The target was a dTDP-4-dehydrorhamnose 3,5-epimerase family protein from Actinomycetota.

Target sequence: MAGVYVVEPEIHGDQRGLFIETYRREWIPGAREMIQSNRANRQAGALVGLHYHLHQSDYWYVPFGRATAVLHDLREGGPTDGATLSIELNGDDHRGLYIPPGVAHGFAAATDMVITYLVDGYYNPADELGVAWDDPDIAADWGVDDPVLSDRDRANPRRADLPANRRPYWPMRT

Starting nanobody, numbered sequentially along the chain: EVQLVESGGGVVQPGGSLRLSCVASRIAVSTNTMAWYRQTPGNQRDWLATIFTSGKLKYADSVKGRFTVSRDNAKNTVYLQMNSLRPEDTALYYCRDVTLAYWGQGTLVTVSS

Computed backbone of the complex, before any changes:
């Protein structure tokens, strides 16, 4: 998926535990500076998404537990327009996930878990956009049977029904 | 380049059956989410059925109980078994690789007496 990166960090271990550099800006070609860090704790069965931003990139890392991350490329006219990707993020392999603007993203907690994420923009409620988690055209496989979602996430429109002023187009403006 | 080639379309009477095939190249159908759509002239493509890599199946309400999606990994092929066909099932039928966002060219199904 164009502009999506999976980071496999080097794990340094000894008898006290392990040390990992979970993110370096230089690992991601063209990445803007990450300016805010967030943490969420989720119970098994929680589903967050699908969310997207017109002007924000995310970097996801799951230090504890397991989650199925789902990405869908909303960028109309792009080389991976309409592609859906899933990847497990977990506290054993410590993979990180970089998500550019216009890529819809979400996760479902396979276990109780913690997610941390870096963003390159401060919270902007006008750029906190959503698309339906259960859109058959996205065909997300979350790996949970009876997910728990917020009211907002249950109410997101299908991709075909997104308002014109909220549709990403390829290429995204930098 | 990934190619998806649908076949098995044709003319059939109401109540009849057809089996559509989608042969994939340069990808394995076992590793990707695959779906069937149909389109009538002047309309958007309608989703019909999905087969996930796990083997889980989903169907649109309009075809549930009449259509069955399956795959044969050895032949790298996805099938759509269509039973109890109705005149409103007349459409161009498309195979889609959802994971990579590829479409086939379509195969025409006509249901008429």
């Amino acid at each position: 998926m164009a502009g999506v990166y999976v980071v496999e960090p080097e794990i340094h271990g000894d008898q006290r535990g392990l040390f990992i550099e979970t993110y370096r800006r230089e690992w991601i070609p063209g990445a803007r500076e990450m300016i805010q860090s967030n943490r969420a704790n989720r119970q098994a069965g929680a589903l967050v998404g699908l969310h997207y931003h017109l002007h924000q990139s995310d970097y996801w890392y799951v230090p504890f537990g397991r989650a199925t991350a789902v990405l869908h490329d909303l960028r109309e006219g792009g080389p991976t327009d309409g592609a859906t990707l899933s990847i497990e993020l977990n506290g054993d392999d410590h993979r990180g996930l970089y998500i550019p603007p216009g890529v819809a993203h979400g996760f479902a907690a396979a276990t109780d878990m913690v997610i941390t994420y870096l963003v390159d923009g401060y919270y902007n409620p006008a750029d906190e956009l959503g698309v339906a988690w259960d859109d058959p055209d996205i065909a997300a496989d979350w790996g949970v049977d009876d997910p728990v979602l917020s009211d907002r996430d249950r109410a997101n429109p299908r991709r075909a029904d997104l308002p014109a002023n909220r549709r990403p187009y390829w290429p995204m403006r930098t | 380049e990934v190619q998806l080639v649908e076949s098995g379309g044709g003319v059939v009477q109401p109540g009849g059956s057809l089996r559509l095939s989608c042969v994939a190249s340069r990808i394995a159908v076992s590793t990707n989410t695959m779906a069937w759509y149909r389109q009538t002239p002047g309309n958007q493509r309608d989703w019909l059925a999905t087969i996930f890599t796990s083997g889980k199946l989903k169907y649109a309400d309009s075809v549930k109980g009449r259509f069955t999606v399956s795959r044969d990994n050895a032949k790298n092929t996805v099938y759509l078994q269509m039973n109890s066909l109705r005149p409103e099932d007349t459409a161009l039928y498309y195979c889609r690789d959802v994971t990579l966002a590829y479409w086939g060219q379509g195969t025409l199904v006509t249901v008429s007496s």

All structures and effects on binding described here were predicted by computation, not measured.

## Mutant 1: Thr33 and Ala101

The first mutant changed the nanobody's Thr33 to Pro in CDR1 and Ala101 to Gly in CDR3. Thr33 had grazed target Ala139, while Ala101 rested against target Gly82 and Ala83. Predicted affinity decreased sharply relative to the starting design, which remained the reference. No reliable binding pose emerged. Glycine may have removed useful packing, or proline may have distorted CDR1.

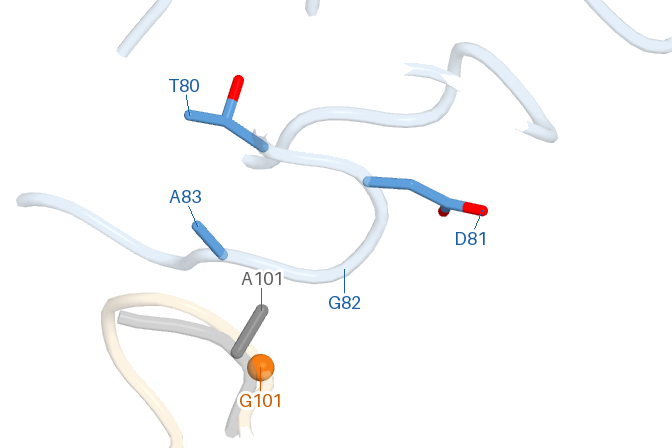
Ala101 to Gly, overlaid on the reference pose, with the old side chain gray, the new residue orange, and target Thr80, Asp81, Gly82 and Ala83 blue. Here and below, any dashes link polar atoms that lie close in one sampled model; only those that persist from model to model count as bonds in the text.

## Mutant 2: Phe52 and Arg96

Phe52 to Arg in CDR2 was paired with Arg96 to Asn in CDR3. Phe52 had lain against target Ala139 and Asp141, and Arg96 had hydrogen-bonded to the target backbone at Gly82 and Asp137. The pair was predicted to impair binding severely, and the complex could not be modelled with confidence. Losing either the ring's flat surface or arginine's reach could have been responsible.

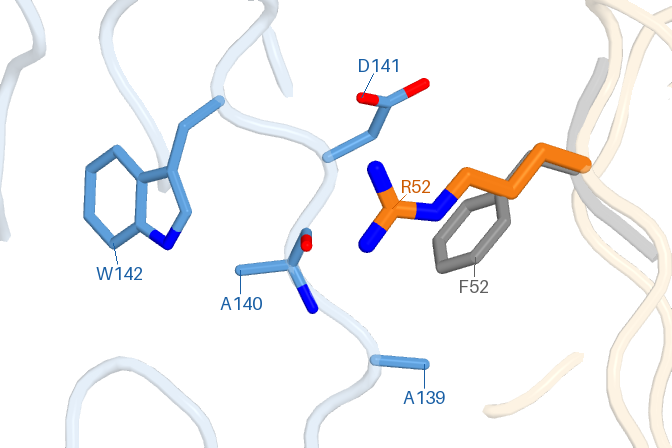
Phe52 to Arg, overlaid on the reference pose beside target Ala139 through Trp142.

## Mutant 3: Ser54 and Val98

This mutant combined Ser54 to Thr in CDR2 with Val98 to Ser in CDR3. Ser54 had skimmed target Asp141; Val98 had packed against target Ala139 and shared a backbone hydrogen bond with target Thr84. Predicted affinity was essentially unchanged, and the reference was kept.

Thr54 now hydrogen-bonded to Asp141, and binder Phe52 reached target Ala140. Ser98 made only light contacts, while binder Thr99 took over the bond to Thr84. Binder Arg96 lost its bond to target Gly82, and Ala101 its packing against target Ala83. The gains and losses apparently balanced.

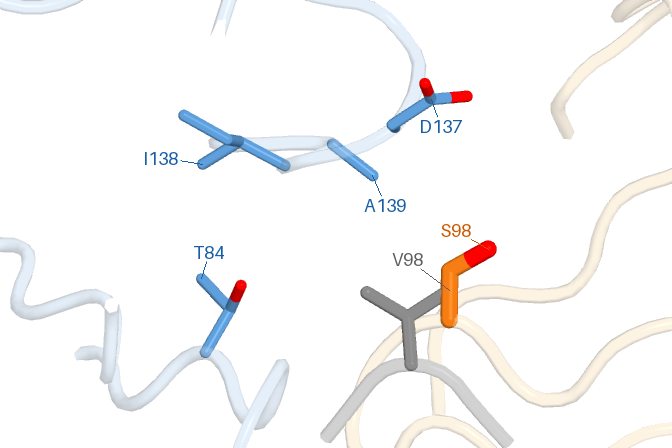
Val98 to Ser, with target Thr84, Asp137, Ile138 and Ala139.

## Mutant 4: Lys56 and Arg96

Next came Lys56 to Arg in CDR2 and Arg96 to Lys. Lys56 had formed a salt bridge with target Asp141, and Arg96 had bonded to the target backbone. Although both charges were preserved, the mutant was predicted to bind far more weakly and had no dependable pose. Charge alone may not suffice at position 96, since lysine lacks arginine's planar array of hydrogen-bond donors, but Arg56 could also have contributed.

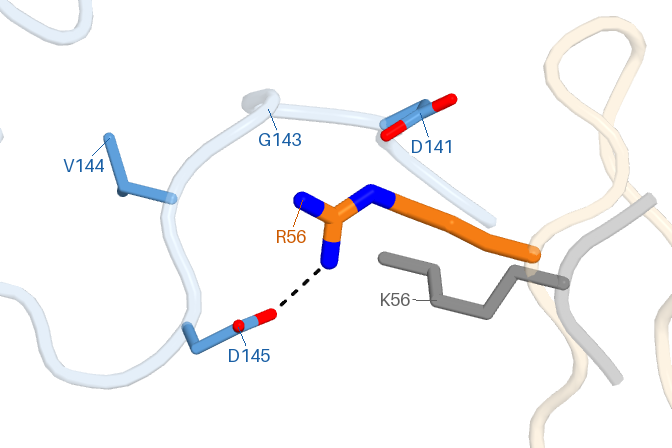
Lys56 to Arg, near target Asp141, Gly143, Val144 and Asp145.

## Mutant 5: Thr99 and Leu100

Two CDR3 neighbours changed, Thr99 to Ser and Leu100 to Glu. Both had lightly touched target Ala83, and Thr99 also Thr84. Predicted binding stayed about level, so neither mutation was kept. Ser99 brushed target Ala83, Thr84 and Leu85, Glu100 made no lasting contact, and binder Ser54 gained a hydrogen bond to target Asp141. Position 100 was probably exposed enough to accommodate a charge.

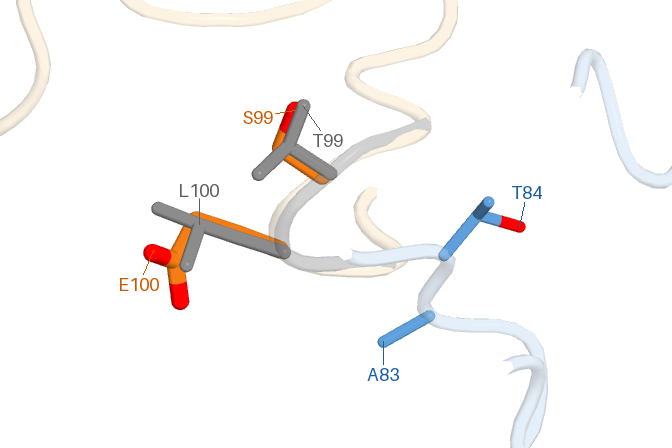
Thr99 to Ser and Leu100 to Glu, beside target Ala83 and Thr84.

## Mutant 6: Phe52 and Val98

Phe52 to Tyr added a hydroxyl to the ring lying on target Ala139 and Asp141. Val98 to Phe enlarged the residue that contacted target Thr84 and Ala139. Predicted affinity increased, and this mutant became the reference, carrying both mutations forward.

Tyr52 kept the same partners. Phe98 retained the backbone bond to Thr84 and spread its packing across target Asp137, Ile138 and Ala139. Fuller coverage of that loop was a plausible cause, although the two mutations were not tested separately.

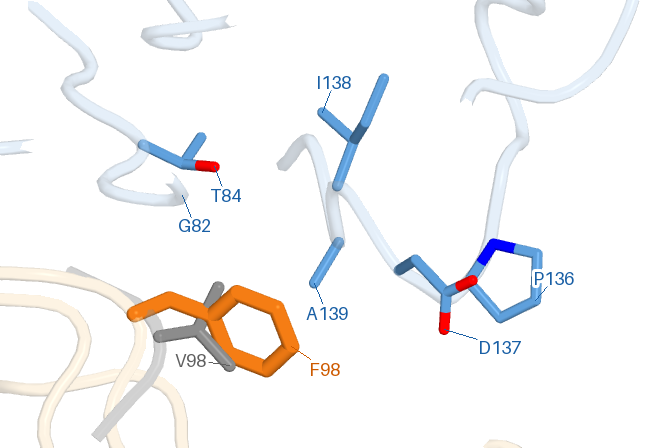
Val98 to Phe, with target Gly82, Thr84 and Pro136 through Ala139.

## Mutant 7: Tyr52 and Arg96

Tyr52 to Glu replaced the ring on target Ala139 and Asp141, and Arg96 to Ser shortened the side chain bonded to target Gly82 and Asp137. A large decrease in predicted affinity followed, with no convincing pose. Glutamate might have been repelled by Asp141, and serine was probably too short to span arginine's two backbone partners.

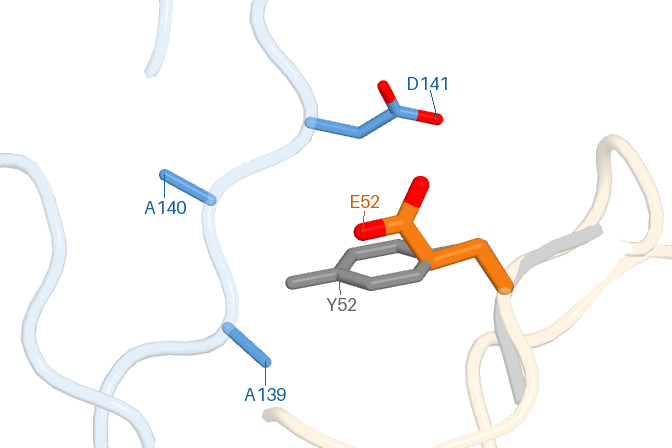
Tyr52 to Glu, overlaid on the reference pose near target Ala139, Ala140 and Asp141.

## Mutant 8: Tyr52 and Ala101

Tyr52 to Phe restored the original ring against target Ala139 and Asp141, while Ala101 to Leu enlarged the residue facing target Gly82 and Ala83. This combination was predicted to bind much more weakly, and its placement was uncertain. Because the starting design had accommodated Phe52, the likelier cause was leucine crowding a spot suited to a methyl group.

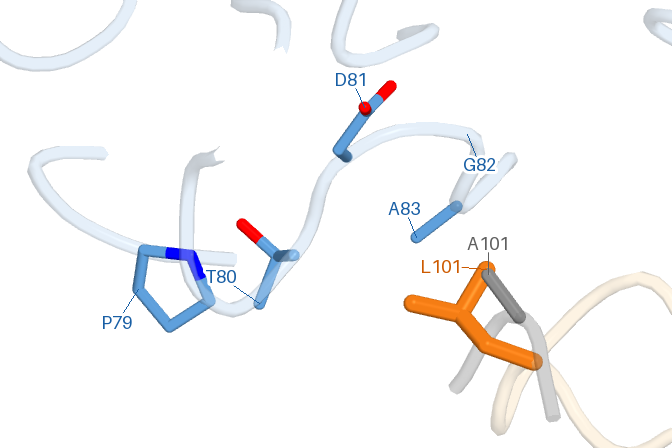
Ala101 to Leu, beside target Pro79 through Ala83.

## Mutant 9: Thr33 and Arg96

Thr33 to Met lengthened a residue that just reached target Ala139, and Arg96 to Gly removed the side chain bonded to target Gly82 and Asp137. Predicted affinity decreased steeply, and no trustworthy complex was obtained. Glycine could not supply those bonds and may have loosened the base of CDR3; methionine's share was unknown.

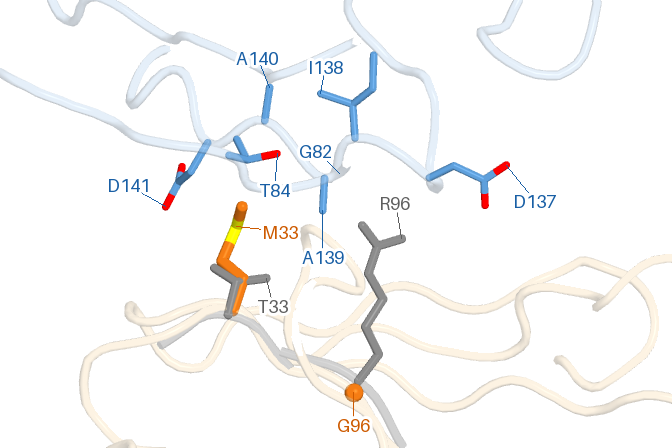
Arg96 to Gly and Thr33 to Met, overlaid on the reference pose with target Gly82, Thr84 and Asp137 through Asp141.

## Mutant 10: Tyrosines at 33 and 96

Thr33 to Tyr and Arg96 to Tyr put rings in place of the light contact with target Ala139 and the bonds to the target backbone. These mutations were predicted to impair binding greatly, leaving the pose unresolved. Tyrosine can donate a hydrogen bond, but its rigid bulk may have fitted poorly at either site.

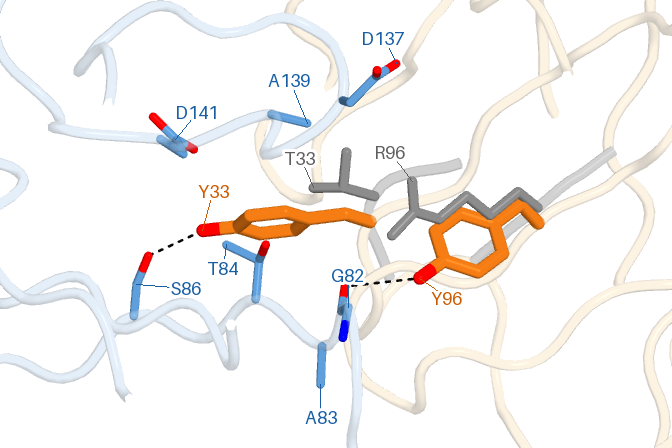
Thr33 to Tyr and Arg96 to Tyr, with target residues including Gly82, Thr84, Asp137 and Ala139.

## Mutant 11: Thr50 and Ala101

Thr50 to Phe in CDR2 accompanied Ala101 to Leu. Thr50 had made glancing contact with target Ala139, and Ala101 had sat against target Gly82 and Ala83. The mutant was predicted to bind far more weakly and could not be placed reliably. This again suggested limited room at position 101, though Phe50 might have clashed too.

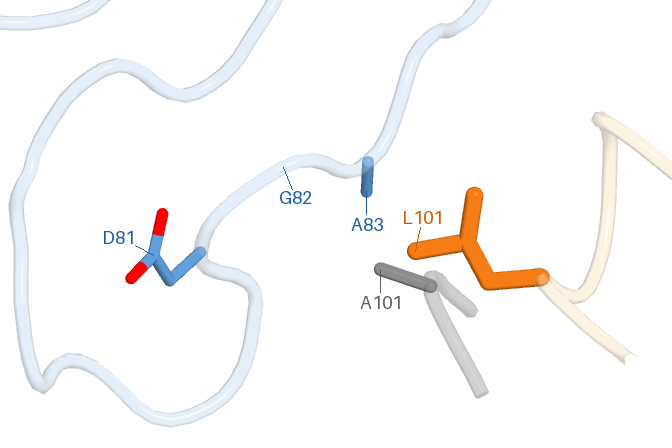
Ala101 to Leu, facing target Asp81, Gly82 and Ala83.

## Mutant 12: Phe98 and Thr99

The mutations here were Phe98 to Leu and Thr99 to Arg. Phe98 had covered target Asp137 through Ala139 and bonded to Thr84, while Thr99 grazed target Ala83 and Thr84. Predicted affinity decreased greatly, with no credible pose to explain why. Branched leucine may have matched the loop poorly, or arginine may have disturbed the approach to the target strand.

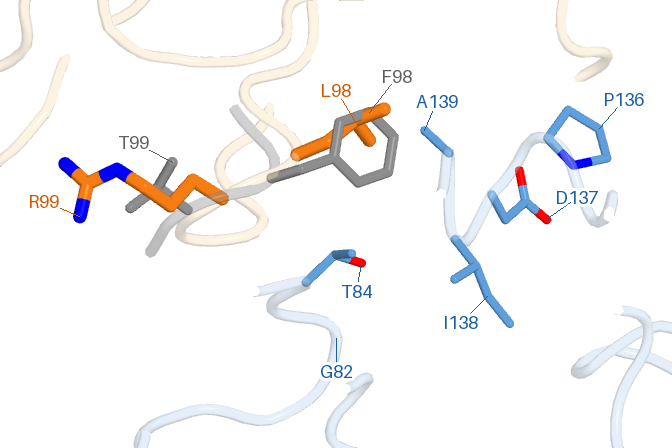
Phe98 to Leu and Thr99 to Arg, near target Gly82, Thr84 and Pro136 through Ala139.

## Mutant 13: Tyr52 and Phe98

Tyr52 to Val shrank the residue on target Ala139 and Asp141, and Phe98 to Tyr added a hydroxyl to the ring on target Asp137 through Ala139. Together they were predicted to impair binding heavily. The model gave no clear pose. Valine may have covered too little surface, or the hydroxyl may have been buried without a partner.

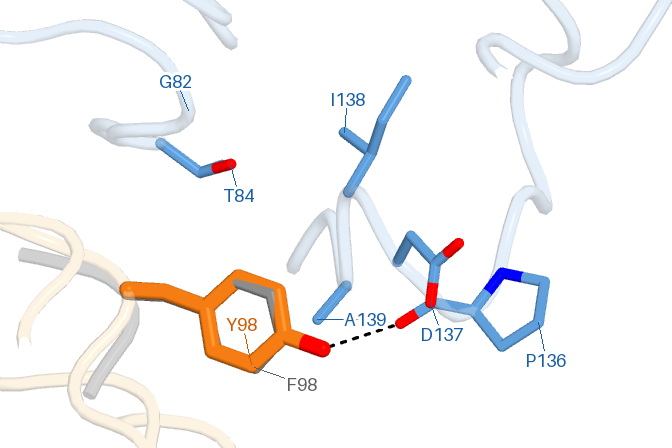
Phe98 to Tyr, with target Gly82, Thr84 and Pro136 through Ala139.

## Mutant 14: Tyr52 and Phe98 again

Tyr52 to Phe and Phe98 to Met altered the same two residues, which had packed along the target loop between Asp137 and Asp141. This mutant was predicted to bind more tightly and replaced the reference.

Phe52 still lay on Ala139 and Asp141. Met98 packed against Asp137 and Ala139 and kept the backbone bond to target Thr84, to which binder Thr99 added its own. Binder Arg96 lost its bond to target Gly82, and Ala101 its packing against target Ala83. Flexible, unbranched methionine may have fitted the loop while letting CDR3 settle against the strand. Mutant 3 had shown a similar shift, but without firm packing or a backbone bond from position 98.

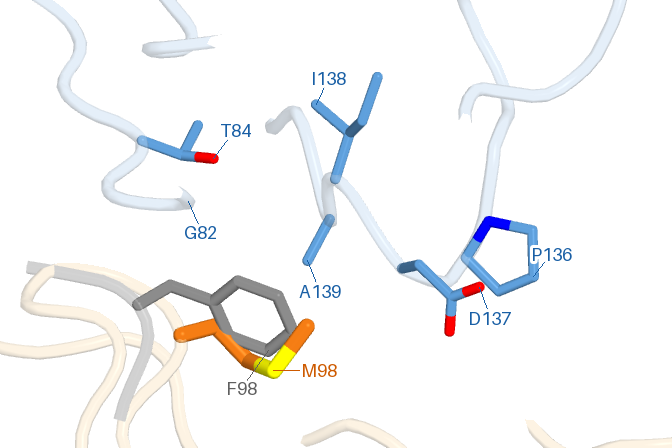
Phe98 to Met, with target Gly82, Thr84 and Pro136 through Ala139.

## Mutant 15: Lys58 and Ala101

Lys58 to Ser in CDR2 was combined with Ala101 to Gly. In the new reference, Lys58 had no persistent target contact, and Ala101 rested on target Gly82. Predicted affinity decreased sharply. Ser58 found no steady partner either, and Gly101 only brushed Gly82. The missing methyl group or a more flexible CDR3 may have mattered, as might losing a positive charge near an acidic site.

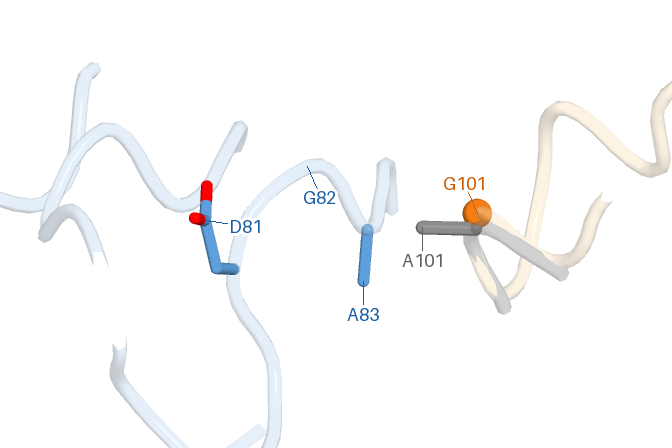
Ala101 to Gly, beside target Asp81, Gly82 and Ala83.

## Mutant 16: Lys56 and Ala101

Lys56 to Arg was tried with Ala101 to Gly. Lys56 no longer held a steady target contact in the reference, whereas Ala101 touched target Gly82. The result was predicted to bind much more weakly.

Arg56 nevertheless formed salt bridges with target Asp141 and Asp145, packed against Gly143 and hydrogen-bonded to the backbone of Val144. Binder Ser54 also bonded to Asp141. However, Gly101 lost contact, and Thr99 lost its backbone bond to target Thr84. New polar contacts in CDR2 apparently could not compensate for a loosened CDR3.

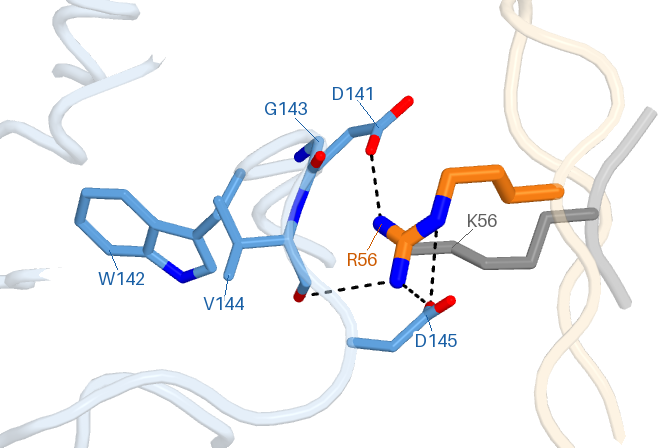
Lys56 to Arg, with target Asp141 through Asp145.

## Mutant 17: Thr33 and Thr99

Thr33 to Val was paired with Thr99 to Trp. Thr33 had skimmed target Ala139, and Thr99 had shared a backbone bond with target Thr84. The pair was predicted to impair binding severely, and no well-defined pose remained. Valine is close to threonine in shape, so tryptophan's bulk beside the strand was the likelier, though unproven, cause.

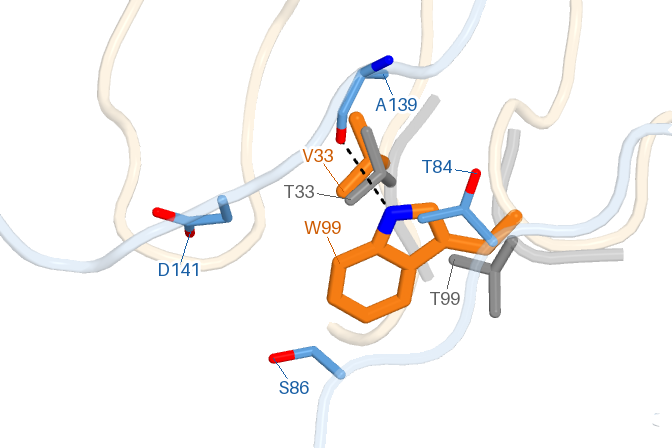
Thr99 to Trp and Thr33 to Val, near target Thr84, Ser86, Ala139 and Asp141.

## What the predictions favored

Mutant 14 was the best design overall, with a confidently modelled interface. Since position 52 had returned to Phe, its increase in predicted affinity over the start came from Val98 to Met alone.

Final sequence: EVQLVESGGGVVQPGGSLRLSCVASRIAVSTNTMAWYRQTPGNQRDWLATIFTSGKLKYADSVKGRFTVSRDNAKNTVYLQMNSLRPEDTALYYCRDMTLAYWGQGTLVTVSS

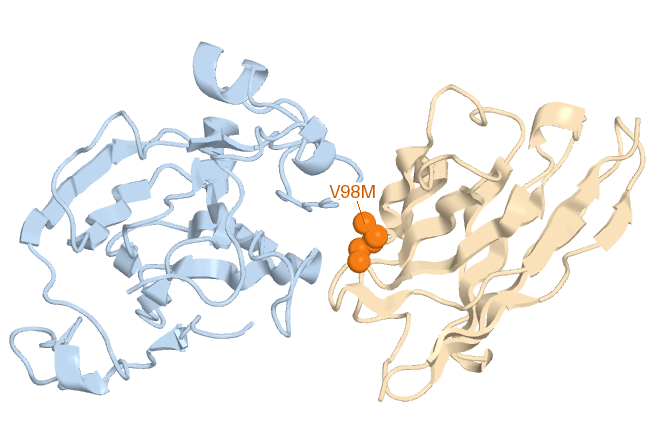
The final complex, with the target pale blue, the nanobody pale orange and the side chain from Val98 to Met as orange spheres.

The predictions favored a binder that paired its CDR3 backbone with the target strand at Thr84 while covering the loop from Pro136 to Asp141. Binder position 98 did both, best as methionine; phenylalanine also served, whereas mutants carrying leucine or tyrosine fared badly. Position 52 suited an aromatic ring against target Ala139 and Asp141. In the framework, Tyr37 hydrogen-bonded to target Asp137 and Trp47 packed against target Pro136, though neither was varied.

The predictions also favored alanine at 101, a small threonine or serine at 99, and arginine at 96. Every mutant lacking Arg96 was predicted to bind far more weakly, which the final contacts did not explain, since it was not among them. These preferences were inferred from paired mutations. With that caution, the changes to avoid were replacing Arg96, removing the ring at 52, adding bulk at 99, and shrinking or enlarging Ala101, even when new salt bridges formed elsewhere.